# Fitting a nanobody to an aromatic patch on ADP-ribosylation/crystallin J1

This site poses a mixed chemical problem. Tyrosines, tryptophans and aliphatic side chains lie among glutamates, glutamines and exposed loop backbone, so a binder has to cover greasy surface without leaving the polar groups short of partners. The target is the bacterial protein ADP-ribosylation/crystallin J1, possibly just one domain of it.

Target sequence: MIAPTRLYRPVGEAELALIEAAGWRAFPPRLAEQPIFYPVLNFEYAEQIARDWNSKHEDAGVGYVVEFDLTGDPTGRWPVQIAGGRTHQELWVPAEELDAFNELIDGKIRLSATYREGRMVGKAE

Starting nanobody (VHH): QVQLVESGGALVQPGGSLRLSCAASGFTVRYTTMRWYRQAPGKEREWVAGMRPNSGFTSYEDSVKGRFTISRDDARNTVYLQMNSLKPEDTAVYYCNVYLGKDYWGQGTQVTVSS

In silico complex, binder last:
């Protein structure tokens, strides 16, 4: 049995609704001008983005962190990229590979935390 | 066709300021992670600053924090690096970078900080 790799993604209300519409089993396709899907490896990194950007700069005033597990080790196909300091680790998944990425999701994408106007307002266990 | 063209490199005195530009074509800078790297003579290319898509969440290498600022003009599809309080150790060729399934680089622009 291969241990799952846990990943996170900061999302706004629109993307969360699409995840829910997909039964919490898949991330939505990228829009034509969005060439890369950016899941992140650390909750704290996803939290920074959801709390400090999504919850403050989107019309709904809310940001979310979702978490999910992948079967196996995805870093052979999508090497870890460091977008900033050492803890800002993410994968860069080309849009045309997102279907393959979604097939690796083990179980459901789960809502982990909710932020409004720069503050955490909910946290799942 | 993906293309990155850096400009704005110059000779400046220590303590001076300089703004680099990276004009991009073939993709939309707003929807990608844009990065600045630099390479000093005889050294490996090193990451300097990055900006995430959409949010514009920025990050910096420790030695440039508080002195350098990455920014983006979505209407011009251009990324900038504002460099203040320049030091001789900032002397390098500066490169703009994007990953779109593979890494793309500009040709670089030379910054020289010398008294």
């Amino acid at each position: 049995m291969i241990a799952p790799t846990r990943l996170y993604r900061p999302v706004g209300e629109a993307e969360l609704a699409l995840i829910e519409a997909a039964g919490w089993r898949a991330f939505p396709p990228r829009l034509a001008e969005q060439p890369i899907f950016y899941p992140v490896l650390n909750f704290e990194y996803a939290e920074q983005i959801a709390r400090d950007w999504n919850s403050k700069h989107e019309d709904a005033g809310v940001g979310y962190v979702v978490e999910f597990d992948l079967t196996g080790d995805p870093t052979g196909r999508w090497p870890v990229q460091i977008a900033g300091g050492r803890t800002h680790q993410e994968l860069w998944v080309p849009a045309e590979e997102l279907d393959a990425f979604n097939e690796l999701i083990d179980g459901k994408i789960r809502l982990s935390a909710t932020y409004r106007e720069g503050r955490m307002v909910g946290k799942a266990e | 066709q993906v293309q990155l063209v850096e400009s704005g490199g110059a000779l400046v005195q220590p303590g001076g300021s300089l703004r680099l530009s990276c004009a991009a074509s073939g993709f939309t800078v707003r929807y990608t992670t844009m990065r600045w790297y630099r390479q000093a003579p005889g050294k490996e290319r090193e990451w300097v600053a990055g900006m995430r898509p959409n949010s514009g969440f920025t990050s910096y290498e420790d030695s440039v924090k508080g002195r350098f600022t990455i920014s983006r003009d979505d209407a011009r599809n251009t990324v900038y690096l504002q460099m203040n309080s320049l030091k001789p150790e900032d002397t390098a060729v500066y490169y703009c970078n994007v990953y779109l399934g593979k890494d793309y680089w500009g040709q670089g622009t030379q910054v020289t900080v010398s008294s």

All structures here are computed, and each change in binding reflects how a prediction rates the variant's interface, with nothing measured. Residues are numbered sequentially along each chain, not by an antibody scheme.

At the start, CDR1 and CDR3 meet the target's loops around P35, Y38 and W92, while CDR2 reaches the helical residues Y45, Q48, I49 and W53. Each step mutates the incumbent, meaning the best design so far, and is compared with it.

## Step 1: G50->R and Y99->S

The binder's G50, in CDR2, only grazes the target's A83, while Y99, in CDR3, lies against the target's I36 and W92. With both mutated, computed binding goes down, and the starting design remains the incumbent.

The variant has no reliable docked arrangement, so its contacts cannot be read. Arginine may crowd a spot that held no side chain, or serine may leave hydrophobic surface uncovered.

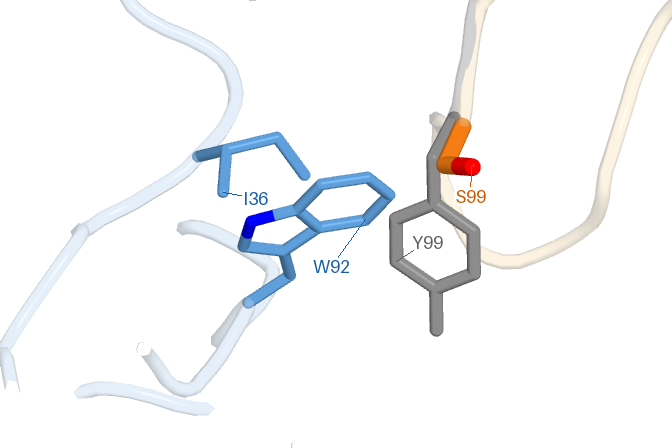
Y99->S, overlaid on the earlier design's pose near the target's I36 and W92, with the old side chain gray, the new one orange and target residues blue. Here and below, any dashes link polar atoms that lie close in one sampled model; only those that persist from model to model count as bonds in the text.

## Step 2: R35->H

R35, in the binder's CDR1, rests against the target's W92. The histidine variant comes out behind in the prediction and is dropped.

Again the placement is too uncertain to interpret. Arginine's long, flat-ended cation suits a tryptophan ring, and the shorter, mostly neutral histidine is plausibly a poor substitute.

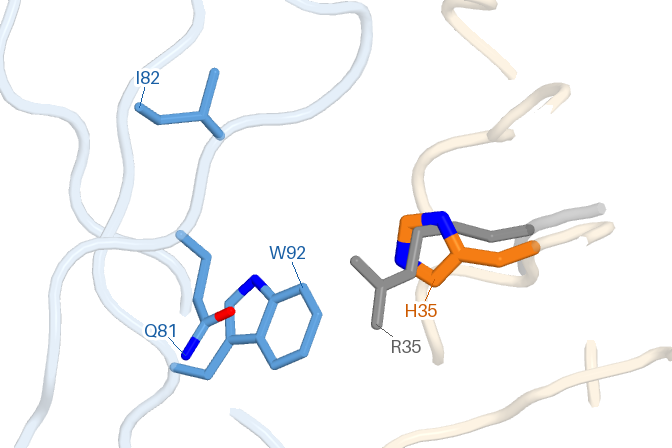
R35->H with the target's Q81, I82 and W92.

## Step 3: T32->V and S55->F

The binder's T32, in CDR1, touches the target's P35, and S55, in CDR2, touches the target's W53. Computed binding goes up, and this pair enters the incumbent.

V32 keeps the proline contact, with a methyl in place of a hydroxyl. F55 covers the target's H57 as well as W53, though the binder's S59 loses its hydrogen bond to the target's A83 backbone. Either mutation could help by adding nonpolar contact, and their shares cannot be separated.

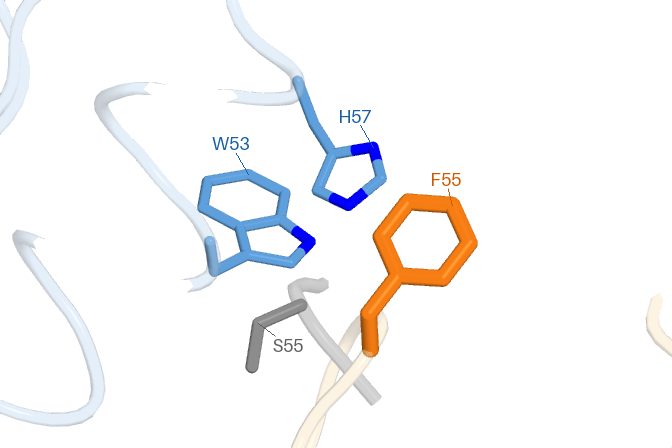
S55->F with the target's W53 and H57.

## Step 4: T33->F

In CDR1, T33 contacts the target's W92 and hydrogen bonds through its own backbone to the target's Y38. Phenylalanine comes out far ahead in the prediction and is carried forward.

The backbone bond survives, and the ring now nestles among the target's Y38, A83, E90 and W92. Nearby, the binder's R35 gains a hydrogen bond to the target's I82 backbone, while its S59 regains the A83 bond and leaves G84. This mutation stands alone, so it earns the credit. The ring probably fills a hollow that threonine leaves partly empty.

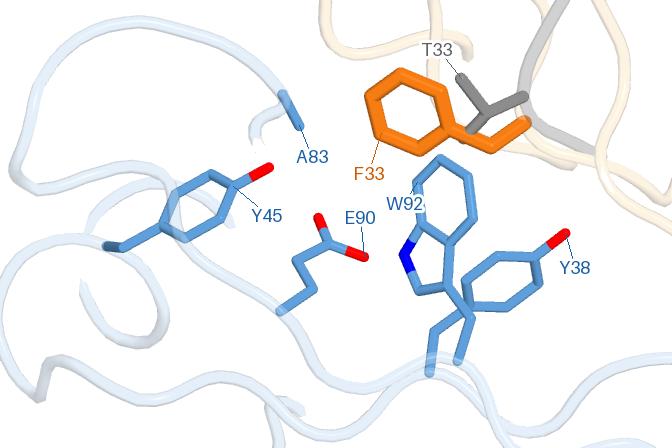
T33->F with the target's Y38, Y45, A83, E90 and W92.

## Step 5: F33->K and F55->G

The binder's F33 occupies that hollow, and F55 currently spans the target's W53, H57 and E58. Replacing both sends computed binding sharply down, so the incumbent stays.

K33 keeps its contacts with the target's Y38, forms a salt bridge with E90 and hydrogen bonds to Y45, but gives up A83 and W92. G55 hardly reaches the target's W53, and the binder's R35 loses its I82 bond. The new polar contacts apparently cannot repay the loss of both rings.

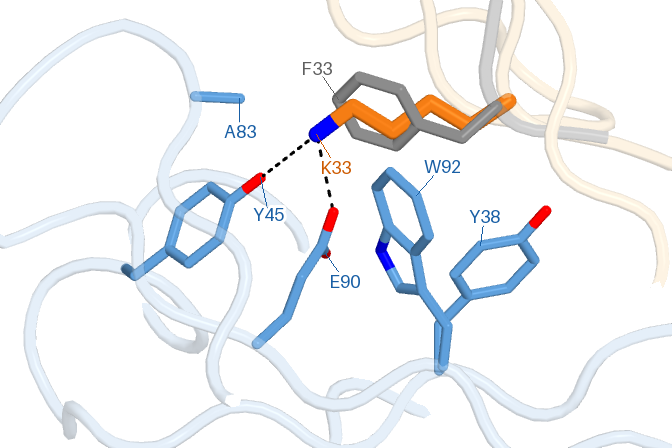
F33->K with the target's Y38, Y45, A83, E90 and W92.

## Step 6: R35->S

The binder's R35 now both leans on the target's W92 and bonds to the I82 backbone. With serine there, the design falls behind in the prediction and is set aside.

S35 makes no lasting contact with the target. Taken with the histidine result, this suggests the position needs arginine's reach, and perhaps its charge.

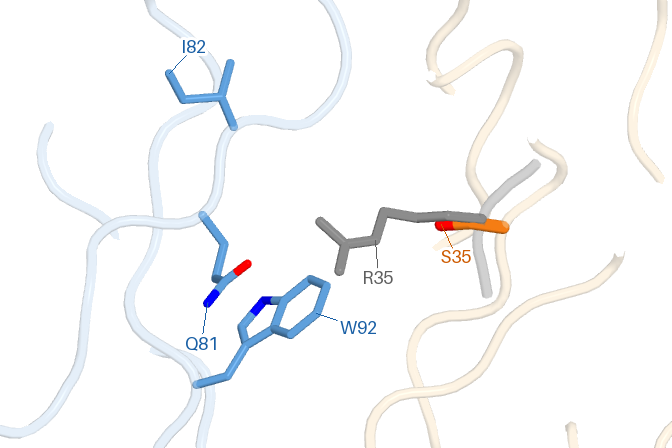
R35->S with the target's Q81, I82 and W92.

## Step 7: R52->Q and F55->V

In CDR2, R52 lies along the target's I49 and forms a salt bridge with E90, while F55 covers the target's W53, H57 and E58. Computed binding drops steeply, and neither mutation is kept.

Q52 touches the target's Y45 and hydrogen bonds to it and to E90, but the charge pairing and the I49 contact are gone. V55 retains only the target's W53, and the binder's R35 loses its I82 bond. A neutral hydrogen bond may be a weak replacement for the salt bridge, although the valine could also contribute.

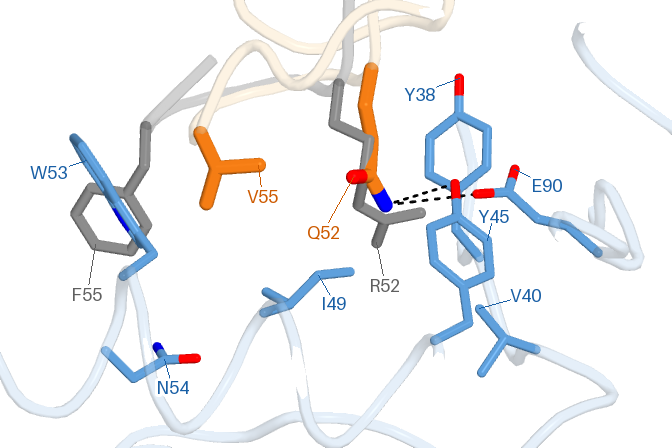
R52->Q and F55->V with target residues including Y45, I49, W53 and E90.

## Step 8: V32->I and P53->T

The binder's V32 sits against the target's P35, and its P53, in CDR2, against the target's Y38. This variant lands far behind in the prediction and is discarded.

I32 adds a contact with the target's I36, whereas T53 has no stable partner. Other binder residues shift: R52 moves from I49 to Y38, F55 picks up I49, F33 leaves E90, and R35 loses its I82 bond. Proline may hold CDR2 in shape, or the larger isoleucine may displace CDR1.

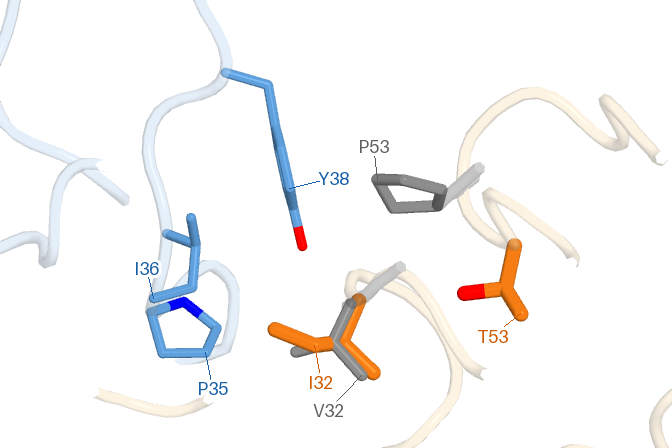
V32->I and P53->T with the target's P35, I36 and Y38.

## Step 9: F33->Y and F57->V

F33 fills the hollow beside the target's E90, and the binder's F57, in CDR2, contacts the helical Y45, Q48, I49 and W53. Computed binding goes down a long way, leaving the incumbent unchanged.

Y33 keeps most of the ring contacts and hydrogen bonds to the target's A83 backbone, but no longer touches E90. V57 only brushes the target's Q48. The binder's R52 gains a bond to Y45 as R35 loses its bond to I82. Lost helix coverage is a plausible cause, but so is an awkward fit for the added hydroxyl.

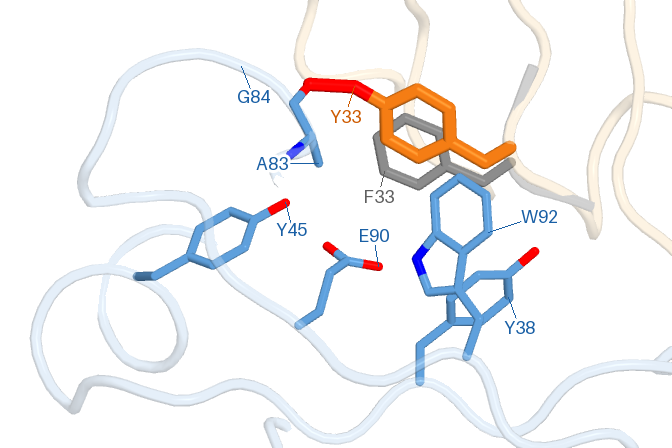
F33->Y with the target's Y38, Y45, A83, G84, E90 and W92.

## Step 10: F33->S and R52->I

Both of these binder residues meet the target's E90, F33 from within the hollow and R52 through its salt bridge. The double mutant comes out far behind in the prediction and is not retained.

S33 keeps only the backbone bond to the target's Y38, and I52 only the I49 contact. The binder's S59 picks up G84, while F55 slips off H57. Emptying the hollow and removing the charge pair probably both hurt.

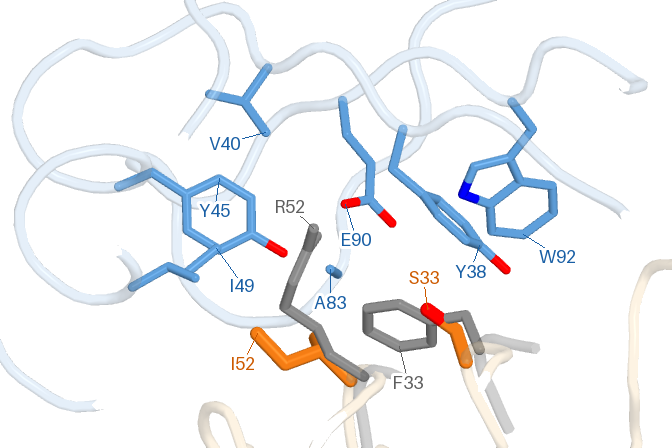
F33->S and R52->I with target residues including Y38, I49, A83, E90 and W92.

## Step 11: S59->D and L100->I

S59, in CDR2, hydrogen bonds to the target's A83 backbone, and L100, in CDR3, touches the target's P35. Computed binding goes down, so the incumbent holds.

D59 trades the A83 bond for bonds to the target's H88 and G85 backbone, and also lies against G84 and H88. I100 still touches the target's P35. The contacts do not explain the loss, though stripping water from a carboxylate could be costly.

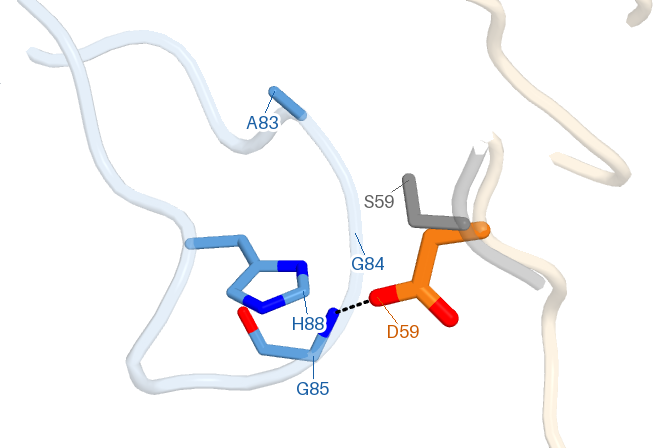
S59->D with the target's A83, G84, G85 and H88.

## Step 12: F55->S and F57->L

The binder's F55 covers the target's W53, H57 and E58, while F57 covers Y45, Q48, I49 and W53. The variant comes out ahead in the prediction and becomes the incumbent.

S55, the original residue, touches only the target's W53, and L57 only Y45 and Q48. The binder's R52 gains a hydrogen bond to Y45. Smaller side chains may let CDR2 settle more comfortably against the helix. Neither mutation is isolated, but the ring at 55 is evidently dispensable alongside L57.

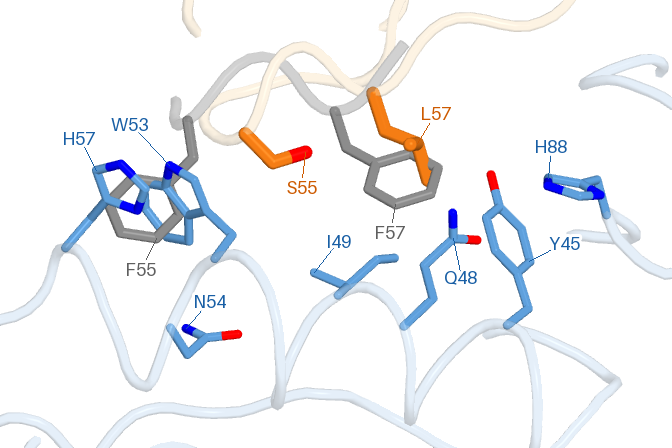
F57->L and F55->S with target residues including Y45, Q48, I49, W53 and H57.

## Step 13: Y31->F

Y31, in the binder's CDR1, rests on the target's E33 and Q34. Computed binding is essentially unchanged, and the incumbent keeps its tyrosine.

F31 makes the same contacts, which suggests that the hydroxyl contributes little.

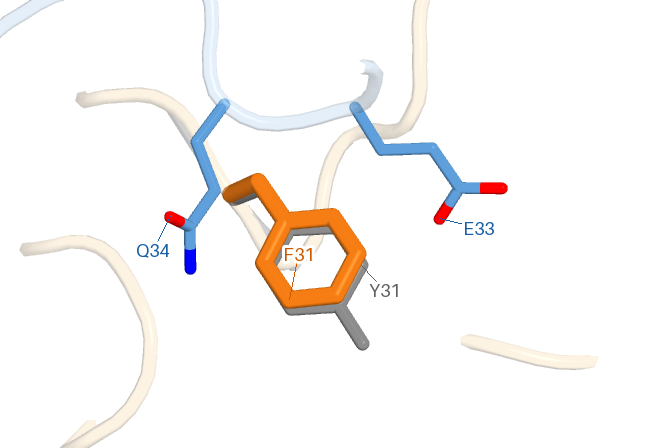
Y31->F with the target's E33 and Q34.

## Step 14: S59->N and Y99->R

The binder's S59 bonds to the target's A83 backbone, and Y99 covers the target's I36 and W92. The prediction puts this pair behind, and it is dropped.

N59 preserves the bond and adds contacts with the target's G84 and H88. R99 keeps W92 but exchanges I36 for Q81, while the binder's L100 picks up I36. Tyrosine may suit this hydrophobic surface better than a flexible cation, though the asparagine cannot be cleared of blame.

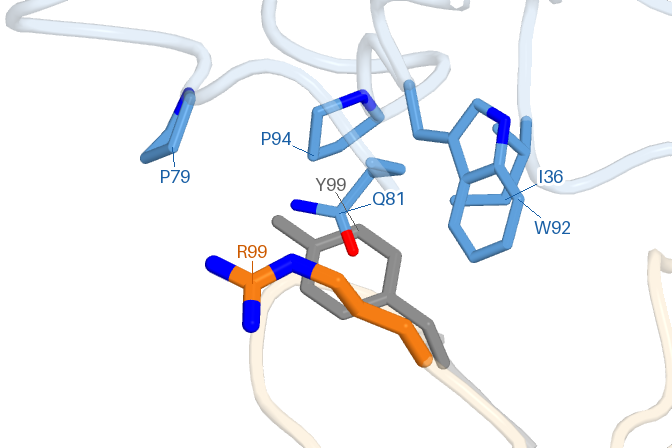
Y99->R with target residues including I36, Q81 and W92.

## Step 15: F33->I

The binder's F33 sits among the target's Y38, A83, E90 and W92. With isoleucine, computed binding falls sharply, so phenylalanine stays.

I33 retains the backbone bond and touches the target's Y38 and W92, but misses A83 and E90. Hydrophobicity alone appears insufficient, since isoleucine, branched like the original threonine, lacks the ring's length and flat shape.

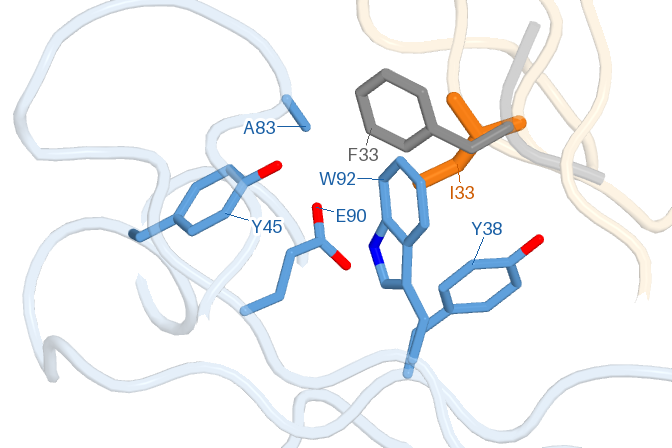
F33->I with the target's Y38, Y45, A83, E90 and W92.

## Step 16: R52->M and L100->T

The binder's R52 now hydrogen bonds to the target's Y45 and Y38 backbone, lies along Y45 and I49, and pairs with E90. L100 touches the target's P35. The variant comes out far behind in the prediction and is rejected.

No trustworthy complex emerges. Methionine cannot reproduce arginine's polar network, which is a likely cause, but threonine also offers the proline less nonpolar surface.

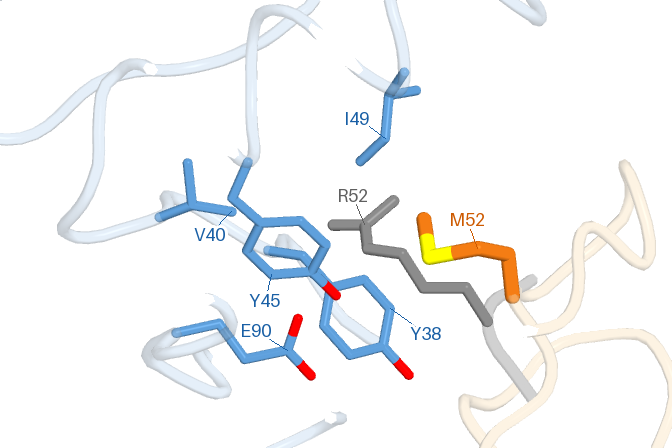
R52->M with the target's Y38, V40, Y45, I49 and E90.

## What this target wants from a binder

The best design is the incumbent from step 12, which differs from the start by T32->V, T33->F and F57->L. Its interface is confidently modelled, and its computed binding is far above that of the starting nanobody.

Final sequence: QVQLVESGGALVQPGGSLRLSCAASGFTVRYVFMRWYRQAPGKEREWVAGMRPNSGLTSYEDSVKGRFTISRDDARNTVYLQMNSLKPEDTAVYYCNVYLGKDYWGQGTQVTVSS

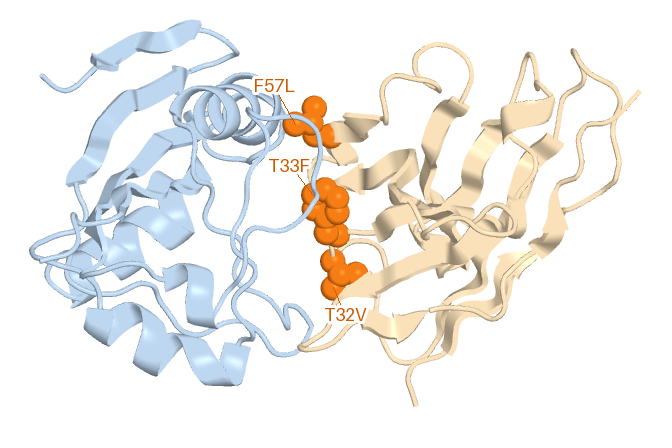
The whole final complex, with the target pale blue, the binder pale orange and side chains that differ from the start as orange spheres.

The predictions most clearly favor phenylalanine at binder position 33, set among the target's Y38, A83, E90 and W92, and arginine at 35, reaching W92 and the I82 backbone. Single mutations support both. They also favor arginine at 52, opposite the target's E90 and Y45, although every replacement there comes with a second mutation.

Around that core, the favored binder has V32 and L100 against the target's P35, P53 against Y38, and Y99 over I36 and W92. Its S55 and L57 meet the helical surface, and S59 bonds to the A83 backbone. These preferences rest on paired mutations and are less certain. Position 31 accepts either tyrosine or phenylalanine.

The predictions argue against small, branched or charged residues at 33, shorter side chains at 35, and removing the charge at 52. They also caution against adding contacts for their own sake, since new polar bonds appear in several designs that fall behind, while a less bulky CDR2 comes out ahead.